# Designing a minibinder for an aminoglycoside phosphotransferase

The target is an aminoglycoside phosphotransferase from Chromatiales.

Target sequence: MNGLAWDDARARRAREWARRQLGAAQEPALEPAAADASSRRYFRIQVPGDGSRIIMDAPEQSEAVAAFVRIAGLLAEAGIHAPQIEAADLEHGLLLLTDLGHRTYLQALHEGDDPQPLLDAAVDALIRAQATVPVDGLPAYDEARLRGELELFTDWYLPCCCGVASAEARRRLRGGLDDLLERVGGQARAFCHRDYMPRNLMVCTPLPGVLDFQDAVAGPVTYDAVSLLRDAFISWPREREVATLQRYHRRARAAGVPVPEGFEAFWADCQWMGVQRHLKVLGIFARLAYRDGKPRYLTDAPRFFAYLRAAAEEQAALRPLVDEVLALAAVPGRVSYAEVD

Starting binder sequence: MDERLEEALKQLKDEIKELLKTHDIKEAIDRFIELFDELFPGASPEERREAIKFFFEIWKSIRDDHDGDGGDDDDDFDDDDDDDFFDDDDDYYR

Here is the predicted structure of the unmutated complex.
């Protein structure tokens, strides 16, 4: 419909800019493609006789645009299929990108596609990035960042969903969270996408197309493998998780990725990493519900408590932390859901 | 809503507004929880959830009033970790 909120003067300016960059004689069709929480907008344009492109519209976000350009370049040099930048207007926060299509891994898996070729390709692309992208130019996923992410759980989830004041939550969880951070912080560092999961992977040729990489860091080597398999929106049976991580571990070792030599040590590191990530996600979902008025993500909270339980079953040293978390959250039977209208 | 809970929350309305003027949101939540527990000891989990919902309704009301015409539906949020997960076709942000 003409005059929709997204089809504003800036969207039309971006379309005309893209038309000029592509040398198109006619005005391309414009539609929304995606948006993220940071006011960044993505539009798809259809250029008669020249196919489609994506416009990233990120006004007044010069650091984010610069990060996107830098990481996209690193991924291209590593042979990772990611959007190619065909033109840039850095002053106005515009990028013209190749279009990787419409079909995410998440959509394909929900539609019943065979997960094996998808997971194999995602694992191989991850290993290639970890083996070849230099980390010395990336921001560090350091202890302060990892701790700040855990504070989302104590500052948002426990107070808002469970009525436990942040000071009490921090006091009761401090020892366990300190142990978690020490263990995760001791892992070797590699390229870390930070959001390597089915909704950010595209079914395209070559497989996969990798999106949403602009926040990449030098981080714990197990982070992205855990993200891929203990996803926010799809879960895998343990047998598939183990088999996929065994294949990852073997091939990552062969490629020189600094994972632990033995699978059992690697598997243990994945459990600890998963706990840090999943406490962070629970905190994010609570903040989305209460601060941002987006409550539907909390309906997935039981998935993350199930992941926490599974990690504690795999690693007895995680039980003190996980048991206290479950006690504070009033699990076993329920996770509190915010009804935010 | 239980009449007893309703009365407790009504008594806290002005205190919530004062907390939100004098504290950041995270500190205000913690202080509110302490005040609610003092006023309504033994609250059930459902009663606590209603209280938290009431707190955030007031917070949104204050934020909307201070906007006037400016449009505080700005999506200028921190660019920290919450971008890691947010991709939602129902919202026009990830």
């Amino acid at each position: 419909m003409n005059g929709l909120a997204w089809d504003d003067a800036r969207a039309r300016r971006a379309r005309e800019w893209a038309r000029r960059q592509l040398g198109a004689a006619q005005e391309p069709a414009l539609e929304p493609a995606a948006a993220d929480a940071s006011s960044r907008r993505y539009f798809r344009i259809q250029v008669p006789g020249d196919g489609s492109r994506i416009i990233m519209d990120a006004p007044e976000q010069s650091e984010a645009v610069a990060a996107f350009v830098r990481i996209a370049g690193l991924l291209a040099e590593a042979g990772i299929h990611a959007p190619q930048i065909e033109a840039a207007d850095l002053e106005h926060g515009l990028l013209l990108l190749t279009d990787l299509g419409h079909r995410t891994y998440l959509q394909a898996l929900h539609e019943g596609d065979d997960p094996q070729p998808l997971l194999d390709a995602a694992v191989d692309a991850l290993i290639r990035a970890q083996a070849t992208v230099p980390v010395d130019g990336l921001p560090a996923y350091d202890e302060a960042r990892l701790r700040g992410e855990l504070e989302l759980f104590t500052d948002w989830y426990l107070p808002c969903c469970c009525g436990v004041a942040s000071a009490e939550a921090r006091r009761r969880l401090r020892g366990g969270l300190d142990d978690l951070l020490e263990r995760v912080g001791g892992q070797a560092r590699a390229f870390c996408h930070r959001d390597y999961m089915p909704r950010n992977l595209m079914v395209c040729t070559p497989l996969p197309g990798v999106l949403d990489f602009q926040d990449a860091v030098a981080g714990p080597v197990t982070y992205d493998a855990v993200s891929l398999l203990r996803d926010a929106f799809i879960s895998w049976p343990r047998e598939r998780e183990v088999a996929t991580l065994q294949r990852y571990h073997r091939r990552a070792r062969a490629a020189g990725v600094p994972v632990p030599e033995g699978f059992e040590a690697f598997w243990a590191d994945c459990q600890w990493m998963g706990v840090q990530r999943h406490l962070k996600v629970l905190g994010i979902f609570a903040r989305l519900a209460y601060r941002d008025g987006k409550p539907r993500y909390l309906t997935d909270a039981p998935r993350f408590f199930a992941y926490l339980r599974a990690a504690a079953e795999e690693q007895a040293a995680l039980r003190p932390l996980v048991d206290e978390v479950l006690a504070l959250a009033a699990v076993p039977g329920r996770v509190s859901y915010a009804e935010v209208d | 809503m239980d009449e007893r809970l309703e009365e407790a929350l009504k008594q806290l309305k002005d205190e919530i507004k004062e907390l939100l003027k004098t504290h950041d949101i995270k500190e205000a939540i913690d202080r509110f929880i302490e005040l609610f527990d003092e006023l309504f000891p033994g609250a059930s989990p459902e009663e606590r959830r209603e209280a938290i919902k009431f707190f955030f309704e007031i917070w949104k009301s204050i934020r909307d009033d201070h906007d006037g015409d400016g449009g505080d539906d700005d999506d200028d949020f921190d660019d920290d970790d919450d971008d890691d997960f947010f991709d939602d076709d129902d919202d026009y942000y990830r």

All structures and binding outcomes here are computational predictions, and none has been tested by experiment.

## The helical face and the tail

The first design mutates the binder with I33→F + D75→K + D91→Q, and predicted binding is much weaker than at the start. In helix 2, I33 lies against target P159, G163 and A165, while the loop residues D75 and D91 have no lasting partners. The mutant cannot be placed reliably. A phenyl ring may crowd this patch, but the three mutations cannot be separated.

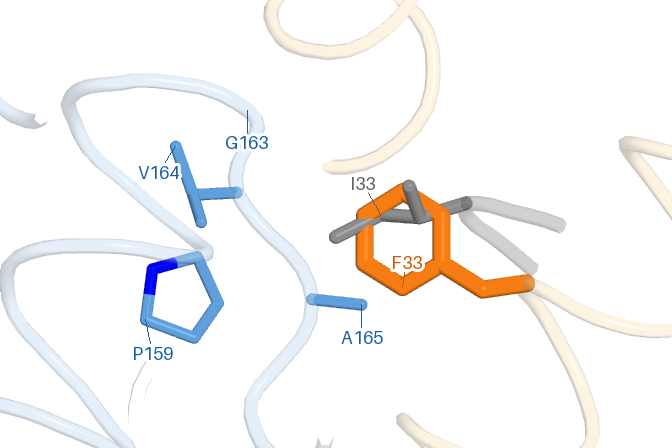
I33→F beside target P159, G163, V164 and A165, with the old side chain gray, the new one orange and target residues blue. Here and below, any dashes link polar atoms that lie close in one sampled model; only those that persist from model to model count as bonds in the text.

W59→A weakens predicted binding. In helix 3, W59 rests against target R291, and with alanine there the binder has no dependable placement. The broad indole probably supplies a surface for arginine that a methyl group cannot.

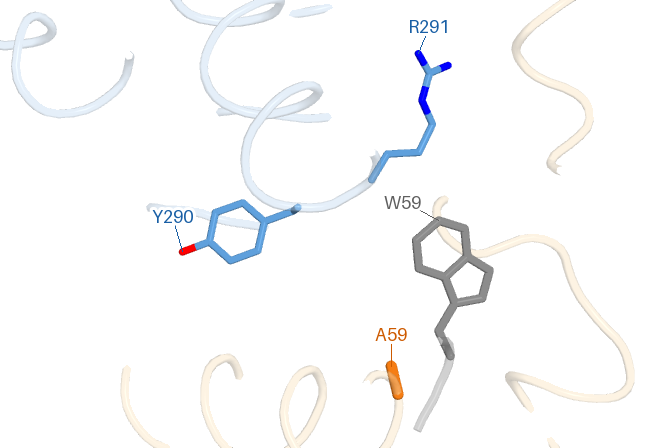
W59→A near target Y290 and R291.

With K26→Q + I29→V + Y92→W, predicted binding falls sharply. Binder K26 lies against target W156 and forms a salt bridge with D155, I29 grazes target W156, P159 and C160, and Y92 brushes target A34. No clear binding mode survives. Losing the charge or shortening I29 could contribute, though neither is tested alone.

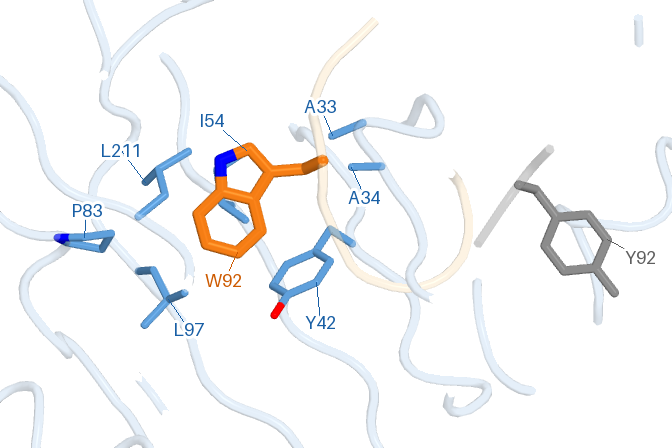
Y92→W laid onto the earlier pose, near target A33, A34, Y42 and L211.

R48→P + F86→I + R94→S also gives much weaker predicted binding. Binder R48 hydrogen-bonds to the target's G163 backbone, F86 contacts target I284, and R94 has no regular partner. The mutant's position is uncertain. Proline removes a hydrogen-bond donor and could distort helix 3, which makes it a plausible but unproven cause. The starting sequence remains the best design so far.

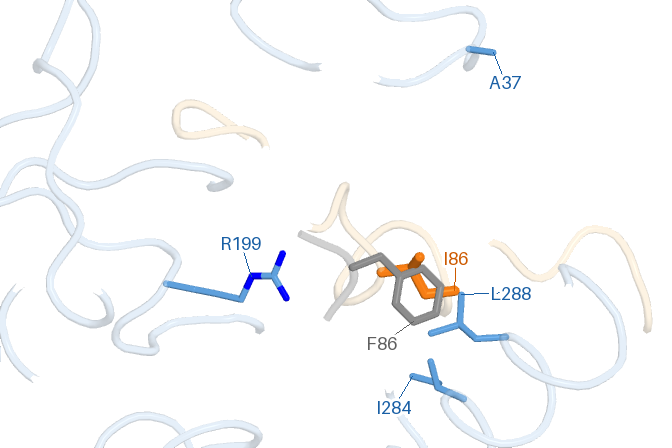
F86→I near target A37, R199, I284 and L288.

I52→M makes predicted binding much stronger. In helix 3, I52 contacts target C160 and Y290, whereas methionine contacts C160 and G163. The binder shifts, bringing W59 onto target Y290 and D87 into a salt bridge with target K294, while I25 and D30 lose packing. A flexible, unbranched hydrophobic side chain may let the helix settle more comfortably. This becomes the best design so far.

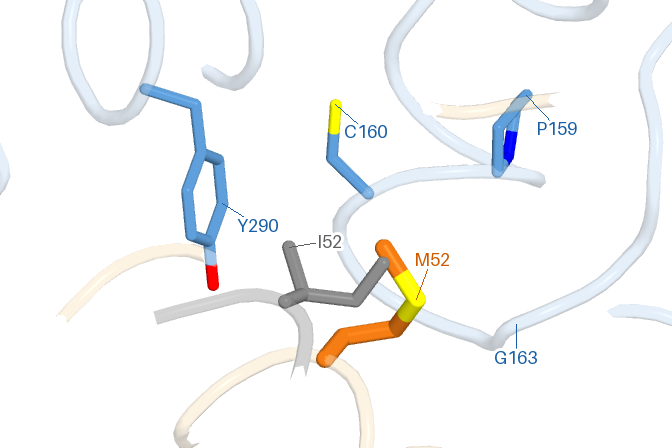
I52→M among target P159, C160, G163 and Y290.

## The hydrophobic pocket and its surroundings

F86→D leaves predicted binding essentially unchanged. In the best design so far, F86 occupies a pocket formed by target M197, A232, F233, V281, I284, F285 and Y297. Aspartate finds no lasting partner, and the binder moves. The contacts do not explain why so large a loss is tolerated. The mutation is not kept.

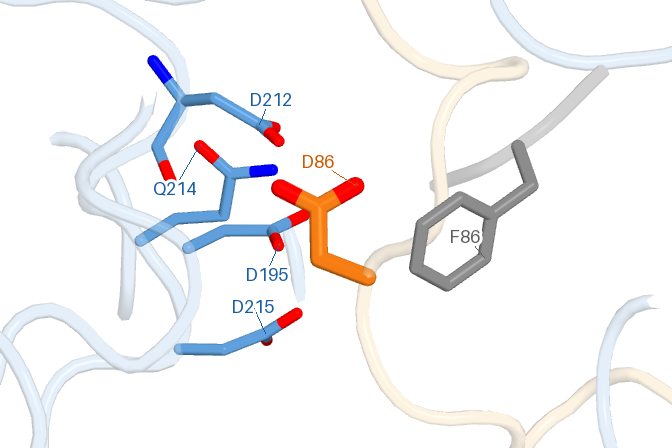
F86→D, with the old binder laid onto the new pose, near target D195, D212, Q214 and D215.

For I33→V + K60→R + F86→D, predicted binding is stronger. Binder V33 retains isoleucine's contacts. In helix 3, R60 hydrogen-bonds to the target's Y290 backbone, where K60 had no steady partner. D86 forms a salt bridge with target K294, and the binder's neighboring F85 now fills the pocket. Binder I29 also settles against target W156 and C160, although R48 loses its hydrogen bond.

Since F86→D alone is neutral, the gain probably needs at least one of the other mutations. All three carry forward into the best design so far.

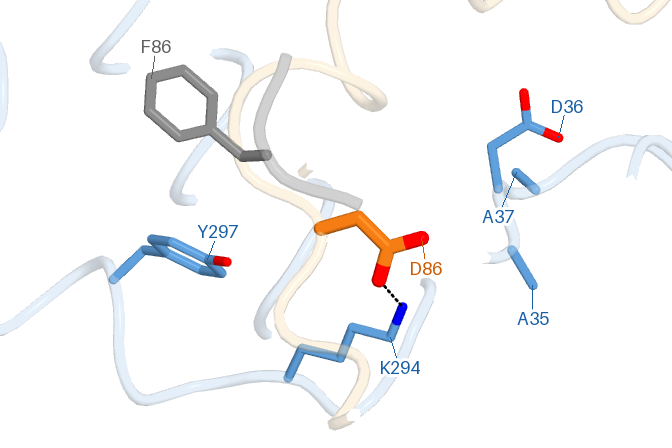
F86→D, with the old binder laid onto the new pose, near target A35, D36, A37, K294 and Y297.

## Helix 4 and nearby contacts

D79→E + D82→I + D88→E makes little difference to predicted binding and is not retained. Binder D79 and D82 both lose salt bridges to target R287, and position 88 loses its faint contacts. However, binder D78 picks up R287, suggesting that neighboring acids can substitute for one another. Removing D82 may also ease repulsion from target D292.

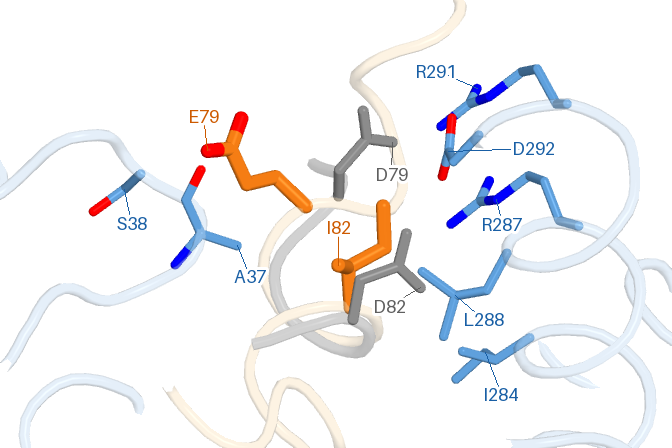
D82→I and D79→E near target I284, R287, L288, R291 and D292.

Predicted binding holds steady with D79→R. The salt bridge from helix 4 to target R287 disappears, and the new arginine finds no regular partner. That bridge seems dispensable, perhaps because binder D82 can also serve R287. D79 stays.

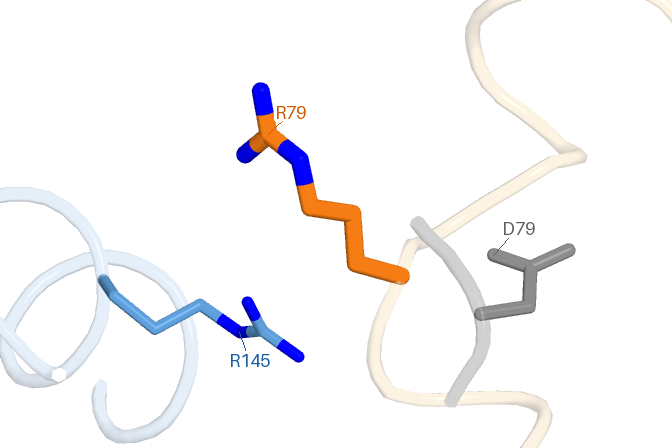
D79→R, with the old binder laid onto the new pose, near target R145.

R49→H + F56→M + D81→Y yields weaker predicted binding and is set aside. In helix 3, R49 contacts target C161 and hydrogen-bonds to its backbone, while histidine engages target Y290 instead. Binder M56 keeps phenylalanine's contacts with target W156 and Y290 but loses R291. Binder Y81 lies against target E149 and L152, making more contact than aspartate did. The helix 3 changes may outweigh that addition, but their separate effects are unknown.

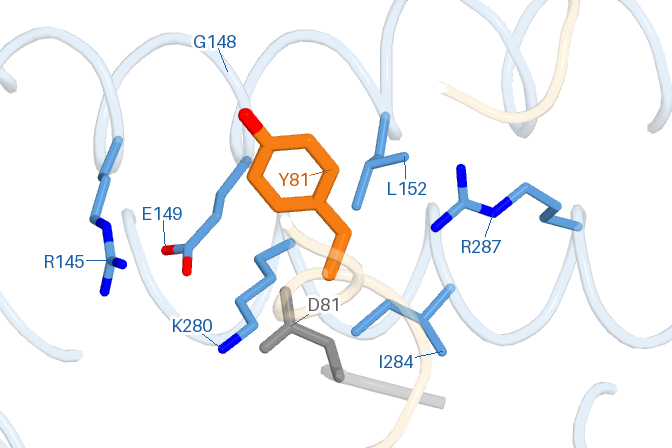
D81→Y near target E149, L152, K280, I284 and R287.

## The tail and the helix 3 contacts

D91→G has no appreciable effect on predicted binding. Binder D91 has no stable partner, and glycine only skims target A33. The salt bridge between binder D86 and target K294 also lapses, so neither it nor the D91 side chain appears essential. The mutation is dropped.

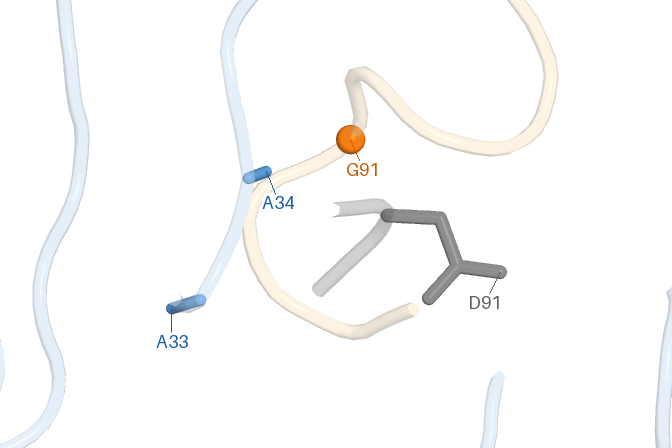
D91→G beside target A33 and A34.

With F85→Y, predicted binding is again about the same. Tyrosine keeps the binder's pocket contacts and its backbone hydrogen bond to target Y297, while adding contact with target I284 and a hydrogen bond to target R277. The cost of taking a hydroxyl out of water may cancel the benefit. F85 is retained.

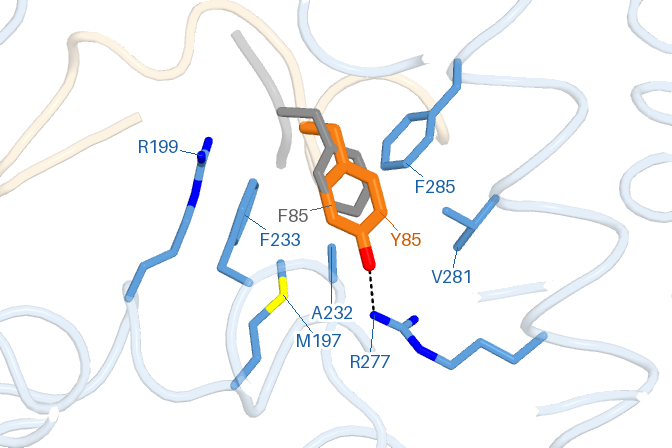
F85→Y among target M197, R199, A232, F233, R277, V281 and F285.

M52→N + R60→E + D81→E weakens predicted binding greatly, leaving no trustworthy pose. Binder M52 sits against target C160 and Y290, R60 bonds to the Y290 backbone, and D81 only grazes the target. Asparagine brings a polar amide into a hydrophobic contact, and glutamate cannot donate arginine's hydrogen bond. Either could account for the loss, and none of these mutations is kept.

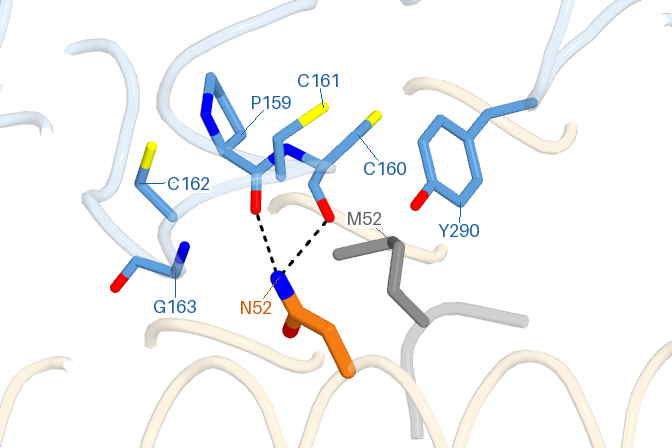
M52→N near target P159, C160, C161, C162, G163 and Y290.

After D86→H + D88→T + Y92→D, predicted binding is comparable to the best design so far. Binder H86 trades target K294 and Y297 for R199, D212 and D215. T88 exchanges glancing contacts for a hydrogen bond to target R199, and position 92 loses its light contacts. The tail seems able to adopt several similarly favorable arrangements. These mutations are not carried forward.

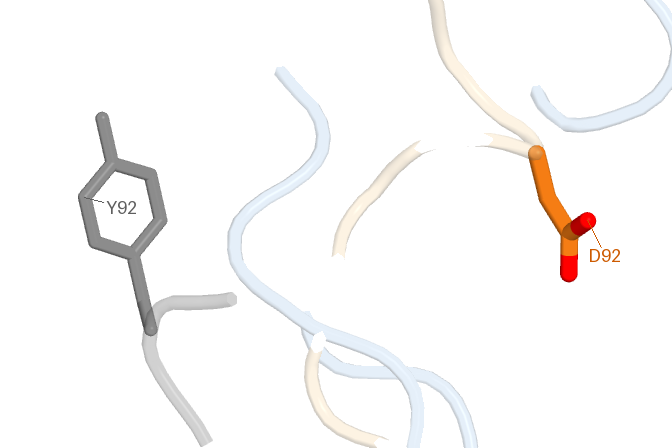
Y92→D, with the old binder laid onto the new pose and no target residue close enough to draw.

## The edges of the helical face

D30→S + D37→A + D80→I strengthens predicted binding. In helix 2, serine preserves aspartate's hydrogen bonds to target S166 but loses its packing, and position 37 stays clear of the target. In helix 4, I80 lies against target E149, where D80 had no steady contact. Binder K26 regains target W156 while giving up its salt bridge to D155.

Added packing and less negative charge near the target's acids may both help, though no single mutation can be credited. This is now the best design so far.

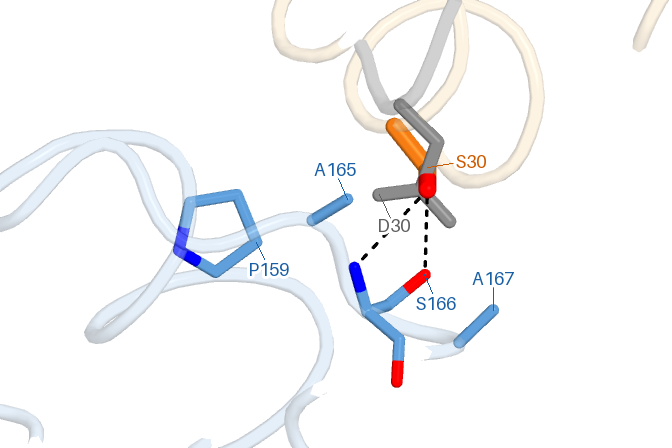
D30→S beside target P159, A165, S166 and A167.

R60→F makes predicted binding much weaker. Arginine's hydrogen bond to the target's Y290 backbone gives way to slight contact with A289 and Y290. The binder shifts, and I29, S30 and E34 in helix 2 lose contacts, although K26 and R48 gain some. This site appears to need a long hydrogen-bond donor, so R60 stays.

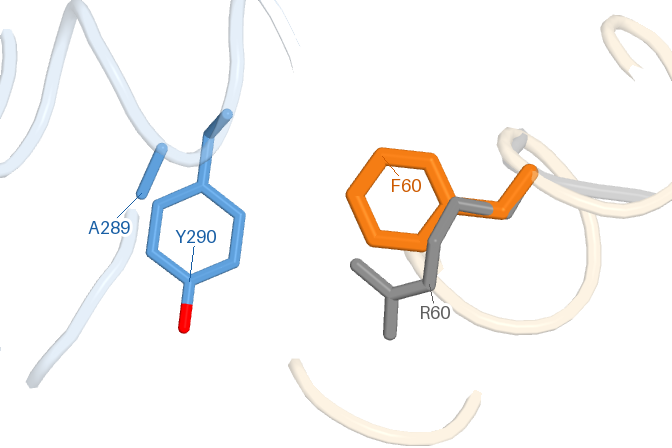
R60→F, with the old binder laid onto the new pose, beside target A289 and Y290.

## What the target wants from a binder

The best design overall carries D30→S + I33→V + D37→A + I52→M + K60→R + D80→I + F86→D. Its modelled interface is confident, and its predicted binding is much stronger than at the start.

Final binder sequence: MDERLEEALKQLKDEIKELLKTHDIKEAISRFVELFAELFPGASPEERREAMKFFFEIWRSIRDDHDGDGGDDDDDFDDIDDDDFDDDDDDYYR

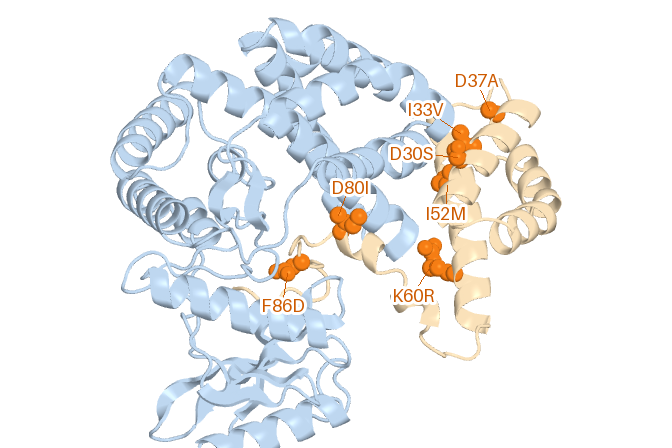
The final complex, with the target pale blue, the binder pale orange and side chains that differ from the start as orange spheres.

The predictions favor hydrophobic coverage of target W156, P159, C160 and Y290 by binder I25, I29, V33, M52 and F56, with W59 against target R291. Single mutations support flexible methionine at binder position 52, tryptophan at 59 and arginine at 60, which reaches the target's Y290 backbone. Binder S30 and R49 add hydrogen bonds to target S166 and C161, though their individual value is untested.

In the binder's tail, phenylalanine and tyrosine serve about equally well at position 85, filling the pocket around target F233 and F285. The surrounding acids are more forgiving, and rearranging their salt bridges brings no predicted gain.

The clearest things to avoid are trimming binder W59 to alanine and replacing R60 with an aromatic ring. Bulk at binder position 33, proline at 48, a polar residue at 52 and an acid at 60 are also suspect, but each is tested only alongside other mutations.